Ranking minibinder variants against a Paenibacillus spore protein

The chemical problem at this site was how to grip a surface with little exposed hydrophobic area. The target, a small acid-soluble spore protein (thioredoxin-like protein) from Paenibacillus, presented a glutamate-rich helix ending in lysine and glutamine, followed by a loop. Water already solvates such groups well, so a binder has to replace the hydrogen bonds it displaces.

Target sequence: MKPHYESSLRTNSTVDQAHDSVTKLHNAVSQALSHPDEQTIAQAENSLEHAEEAVSHAPEGSVDDHGVELVEERLADEQERLAGLKQQPGGFED

Starting design, a helical minibinder of 89 residues: SLAEVEERIRRIQEKIRRTVDAAVQSITQLRALVRAYQQPSASGQQRRRIARRMKMIKSALRTTLARLKTLLRRLARAVAERARLRAAQ

A model of the two together, with the target as the first chain:
């Protein structure tokens, strides 16, 4: 009967902002995977830059290691998805 | 629990293995592209295509190495947690 974990789940805004940025990155990477071209890949790269910056600040404002670990895991997954697309042989159509 | 942390460590280690393989693949590709770029028979158009490909592979490698850094940080935290749980037994 200890609701303390609920209070700690009212987390700091830097982790929440990092999650939002990674969600935007996820959408941009999904668009690039569905429609690979210079524009969708550039959009994903821009989103990646923003997400990496936001995640880099998550430890500075966080008192909860689990929140930072989760958003880092999400970022790493999107980095793998985008790197795989960039590494595909052959050019992109248009 | 200790069993949960051990499984997390195994999953992170497998992701690290795949990420290293991807980095090696990128390096191998870059070496081949450098050789193709240097061929005397390559046309200007071919060299431009190769240069764009090299730029993309370098970008992929940079992203792969950033992923590896993130995974190594996660592994270190999981190993520290395992040590704490073992010490509490």
């Amino acid at each position: 009967m200890k609701p303390h974990y609920e209070s700690s789940l009212r987390t700091n805004s830097t982790v929440d902002q990092a999650h939002d940025s990674v969600t935007k990155l996820h959408n941009a990477v999904s668009q690039a995977l569905s429609h690979p071209d210079e524009q969708t890949i550039a959009q994903a790269e821009n989103s990646l830059e923003h997400a990496e910056e936001a995640v880099s600040h998550a430890p500075e404002g966080s008192v909860d290691d689990h929140g930072v670990e989760l958003v880092e895991e999400r970022l790493a997954d999107e980095q793998e998805r985008l790197a795989g697309l960039k590494q595909q042989p052959g050019g992109f159509e248009d | 629990s200790l069993a949960e942390v051990e499984e997390r460590i195994r999953r992170i280690q497998e992701k690290i293995r795949r990420t290293v393989d991807a980095a090696v693949q990128s390096i191998t590709q870059l070496r081949a592209l450098v050789r193709a770029y240097q061929q005397p028979s390559a046309s200007g158009q071919q060299r431009r295509r190769i240069a764009r490909r090299m730029k993309m592979i370098k970008s992929a490698l940079r992203t792969t190495l950033a992923r590896l850094k993130t995974l190594l940080r996660r592994l270190a935290r999981a190993v520290a947690e395992r040590a704490r749980l073992r010490a509490a037994q």

All structures and effects on binding described here were computed, and none was measured in a laboratory. Each variant was made from the best design so far, called the incumbent, and compared with it.

1. Next to the starting design, the R53→H variant was predicted to bind worse. R53, on binder helix 2, had hydrogen-bonded to the backbone of target K86, Q87 and Q88 and rested against P89. The variant could not be placed reliably. Histidine was probably too short to reach the carbonyls where the target helix gave way to the loop.

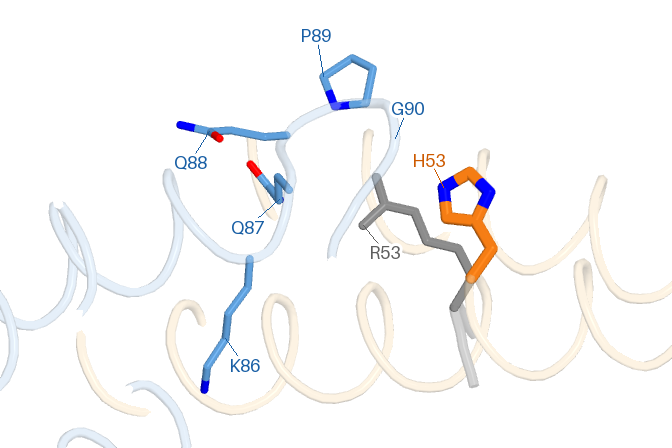
R53→H near target K86, Q87, Q88 and P89, with the old side chain in gray, the new one in orange and target residues in blue. The close-ups each come from a single predicted structure, whose polar contacts are dashed; only those that persist from model to model count as bonds in the text.

2. Predicted binding deteriorated after A22→P. The backbone of A22, on binder helix 1, had hydrogen-bonded to target Q87, and no trustworthy complex emerged with proline. Proline lacks an amide hydrogen and tends to kink helices, so it may have distorted this segment.

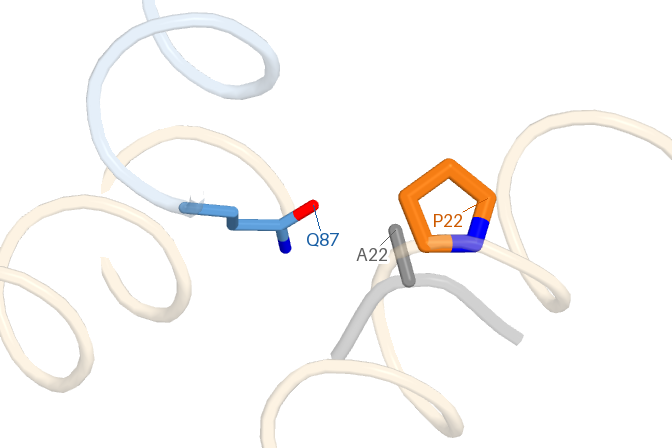
A22→P beside target Q87.

3. The A22→V variant's computed affinity was maintained, and the incumbent stayed. Valine only grazed target Q87, without alanine's backbone hydrogen bond. That bond therefore seemed dispensable, which made helix distortion the likelier explanation for the proline result.

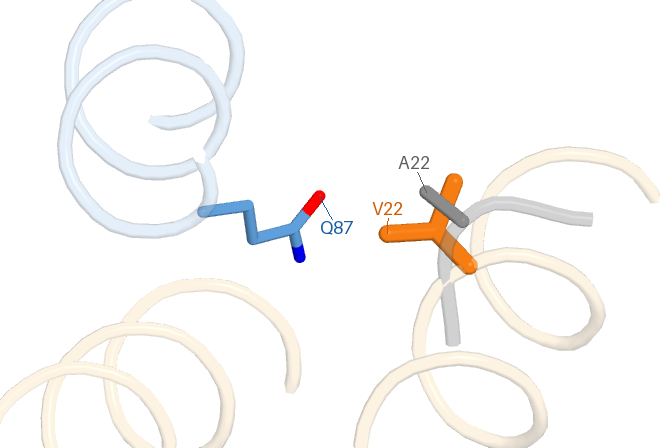
A22→V beside target Q87.

4. Modelled binding by the R77→Y variant trailed that of the incumbent. R77, late in binder helix 2, had formed a salt bridge with target E72. The variant's placement was uncertain, but a neutral aromatic ring could not have supplied the same charge pairing in this acidic region.

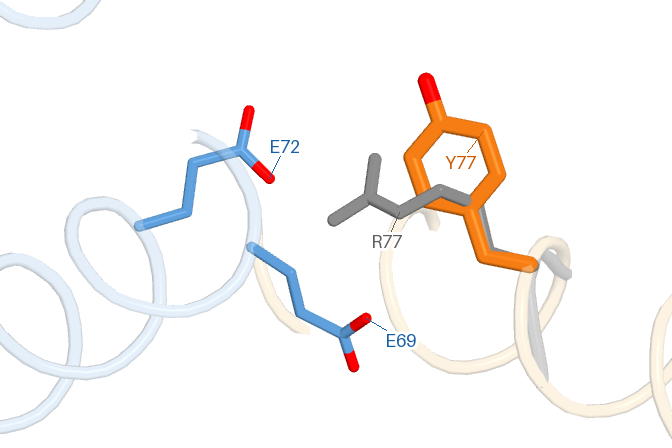
R77→Y laid onto the earlier design's pose, with target E69 and E72.

5. Compared with the incumbent, the M56→F variant was expected to bind worse. M56, on binder helix 2, had lain against target K86 and F92, and phenylalanine gave no dependable arrangement. A flexible methionine can mould itself to a lysine stem and an aromatic ring, which a rigid phenyl group perhaps could not.

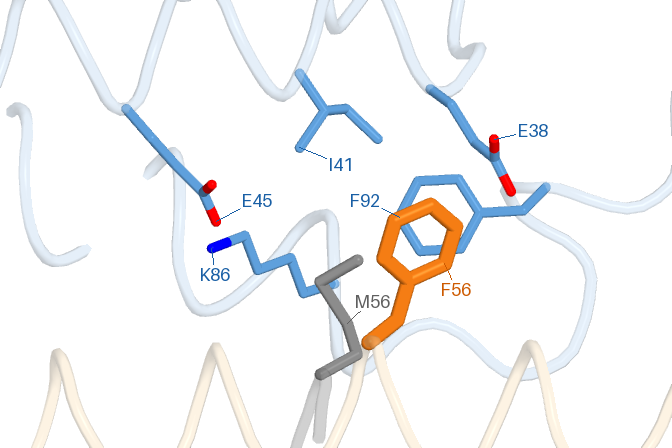
M56→F among target I41, E45, K86 and F92.

6. After I57→H, predicted binding weakened. I57, on binder helix 2, had leaned on target Q87, whereas histidine's contacts could not be assigned with confidence. A polar ring was plausibly a poor substitute for an aliphatic surface against the glutamine.

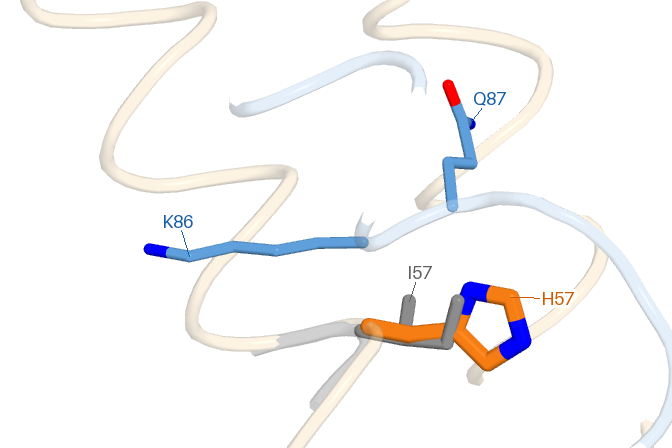
I57→H laid onto the earlier design's pose, with target K86 and Q87.

7. The S26→N variant's predicted affinity increased greatly, and it became the incumbent. S26, on binder helix 1, had hydrogen-bonded to target Q87, which asparagine hardly touched. Elsewhere, binder T70 gained a hydrogen bond to target Q79. The binder may have settled differently, but the local contacts did not explain so large a gain.

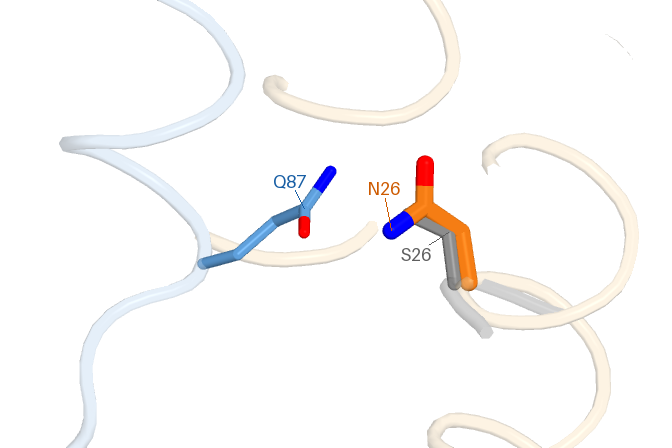
S26→N beside target Q87.

8. Computed binding by the T63→W variant fell far behind that of the new incumbent. T63, midway along binder helix 2, had nestled against target Q79 and A83 and hydrogen-bonded to K86. No credible complex was obtained with tryptophan, which removed the hydroxyl and was probably too bulky to fit between the helices.

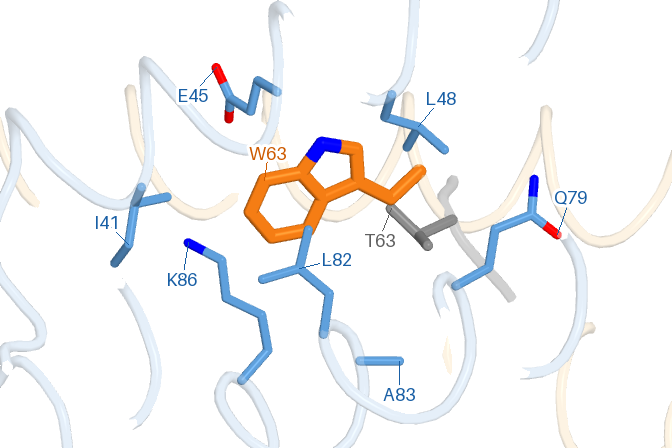
T63→W among target L48, Q79, L82, A83 and K86.

9. Next to the incumbent, the A60→S variant was predicted to bind far worse. On binder helix 2, serine kept alanine's contact with target K86 and added a hydrogen bond to the backbone of A83. Binder N26 also gained a hydrogen bond to target Q87, while binder R77 lost its contact with target D65. The new bonds may not have repaid that loss and the cost of stripping water from a hydroxyl, although the contacts alone left the cause unclear.

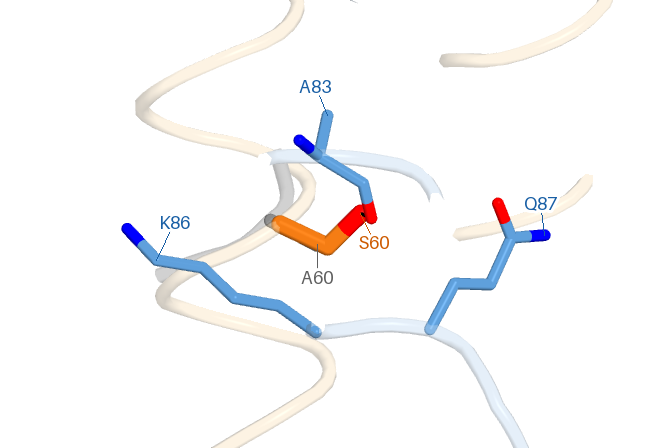
A60→S with target A83, K86 and Q87.

10. Modelled binding deteriorated sharply after N26→E. Binder N26 had only brushed target Q87, and the glutamate variant had no reliable placement. With so little contact to lose, the likelier cause was the added length or the negative charge brought toward an acidic target.

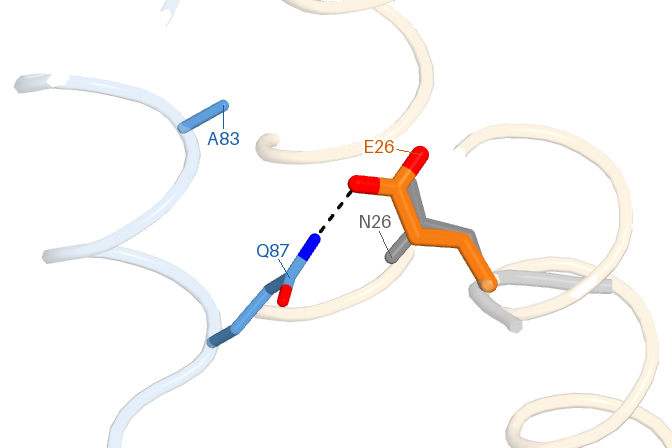
N26→E with target A83 and Q87.

11. With R53→H, now in the N26 background, predicted affinity decreased steeply. Binder R53 had been bonding to the backbone of target Q87 and Q88 and lying against P89. Histidine again left the complex uncertain, suggesting that arginine's reach and hydrogen-bond donors mattered in both backgrounds.

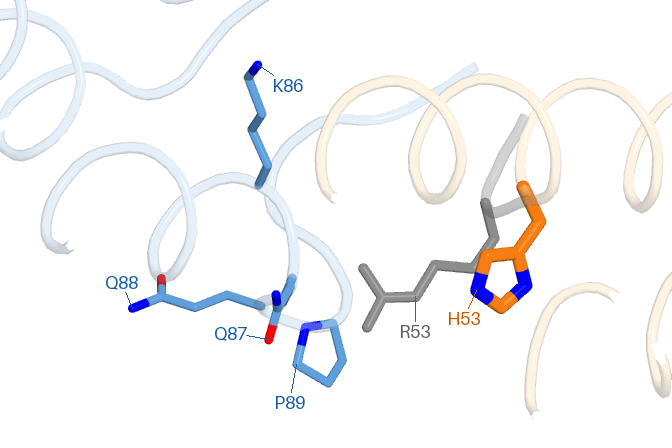
R53→H with target K86, Q87, Q88 and P89.

12. Predicted binding by the I57→T variant lagged far behind that of the incumbent. Binder I57 had rested on target Q87, and no convincing arrangement was found with threonine. Threonine kept the β-branch but was smaller and more polar. Together with the histidine result, this pointed to a need for nonpolar bulk.

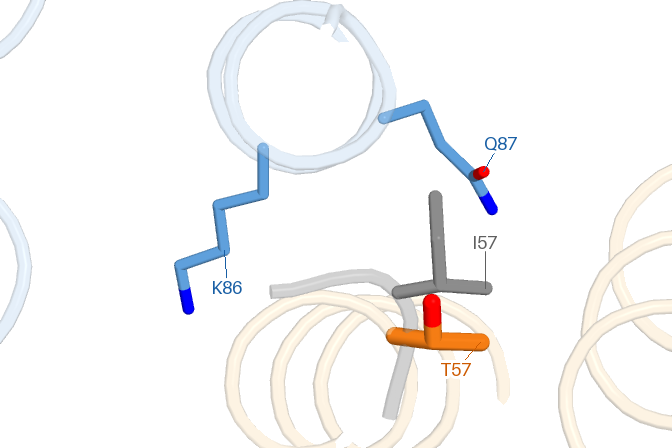
I57→T with target K86 and Q87.

13. Against the incumbent, the A66→G variant was predicted to bind far better, and it was carried forward. A66, on binder helix 2, had made only glancing contact with target E52 and Q79. With glycine, the backbones of binder G66 and R67 both hydrogen-bonded to Q79. Glycine usually costs helix stability, but removing the methyl group apparently let the target glutamine reach the main chain.

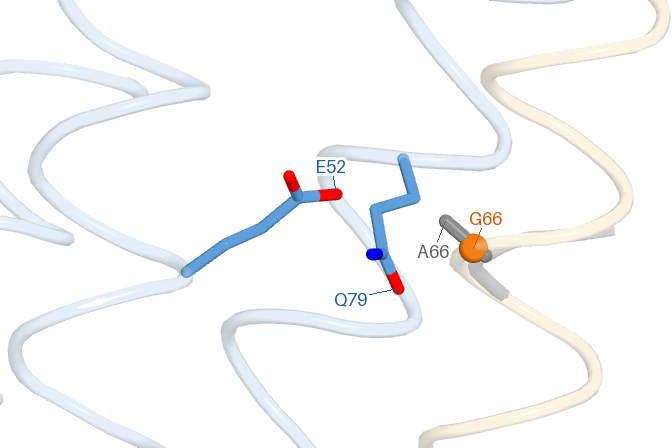
A66→G with target E52 and Q79.

14. Computed binding improved after R74→M, and this variant took over as the incumbent. On binder helix 2, methionine gave up arginine's salt bridge to target E69 but stayed against E72 and E73. Binder R11 gained a salt bridge to target E73, while binder E81 came near the like-charged target D65. Methionine may have covered the glutamate stems while R11 supplied the charge, outweighing any new repulsion.

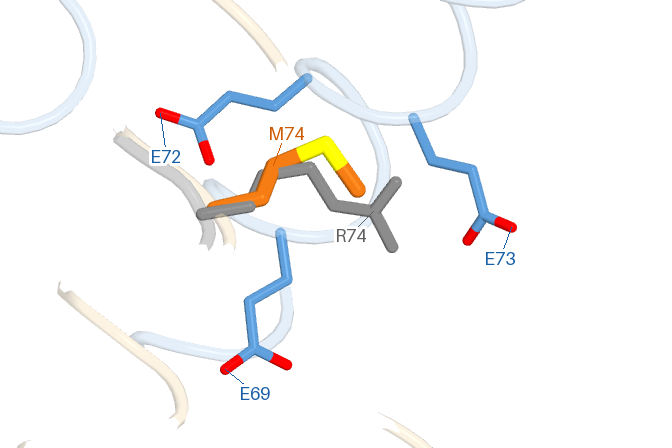
R74→M with target E69, E72 and E73.

15. The N26→S variant's predicted affinity was maintained, so the incumbent kept N26. Serine restored the hydrogen bond to target Q87 in place of asparagine's marginal contact. The large earlier advantage of asparagine thus seemed to depend on background, and it was no longer evident with binder G66 and M74 present.

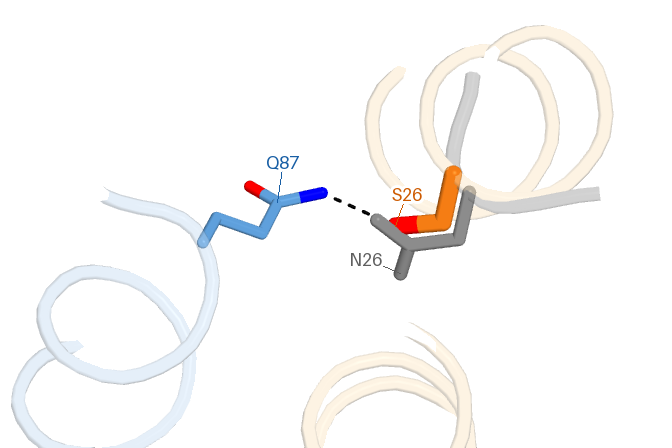
N26→S beside target Q87.

16. Modelled binding by the I57→L variant resembled that of the incumbent, which was retained. Leucine lay against target Q87 as binder I57 had, supporting the idea that aliphatic bulk mattered more than the position of the branch.

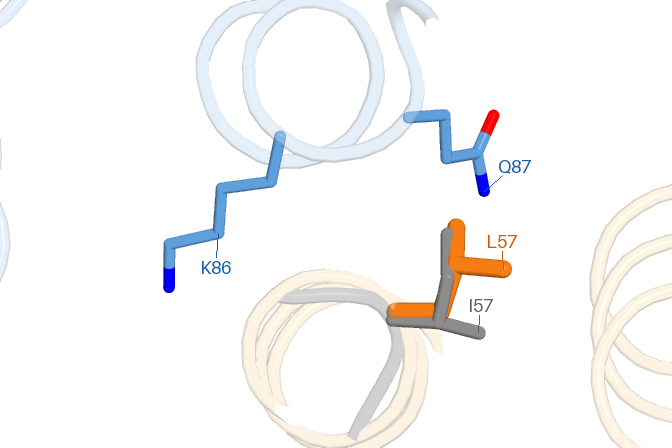
I57→L with target K86 and Q87.

The best design overall carried S26→N + A66→G + R74→M. It was predicted to bind far better than the start, with a confidently modelled interface.

Its sequence: SLAEVEERIRRIQEKIRRTVDAAVQNITQLRALVRAYQQPSASGQQRRRIARRMKMIKSALRTTLGRLKTLLRMLARAVAERARLRAAQ

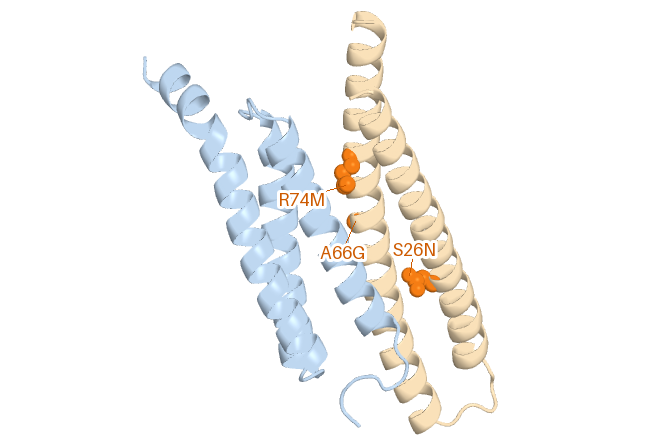
The whole final complex, with the target in pale blue, the binder in pale orange and the side chains that differ from the start as orange spheres.

The predictions favored a binder whose helix 2 carried most of the interface, with different chemistry at each end. Around target K86, Q87 and the following loop, they favored a long hydrogen-bond donor at binder position 53, flexible methionine at 56, isoleucine or leucine at 57, and alanine at 60. In the middle, small residues suited the close approach to target Q79, with threonine at binder position 63 and glycine at 66. Binder R67 paired with target E80 and binder T70 bonded to Q79, though neither was varied.

Along the acidic stretch, the best model placed binder R11 and K15 against target E73, binder R77 against E72, and binder R84 against D65. Positive charge was not preferred everywhere, since methionine outranked arginine at binder position 74. On helix 1, position 22 tolerated valine, and position 26 accepted asparagine or serine in the final background.

The predictions argued against proline at binder position 22, glutamate at 26, polar replacements at 57 or 60, and the ring-bearing side chains tried at 53, 56, 63 and 77. Even on this polar target, they favored side chains that fitted their surroundings, and an extra hydrogen bond alone was a poor guide to predicted binding.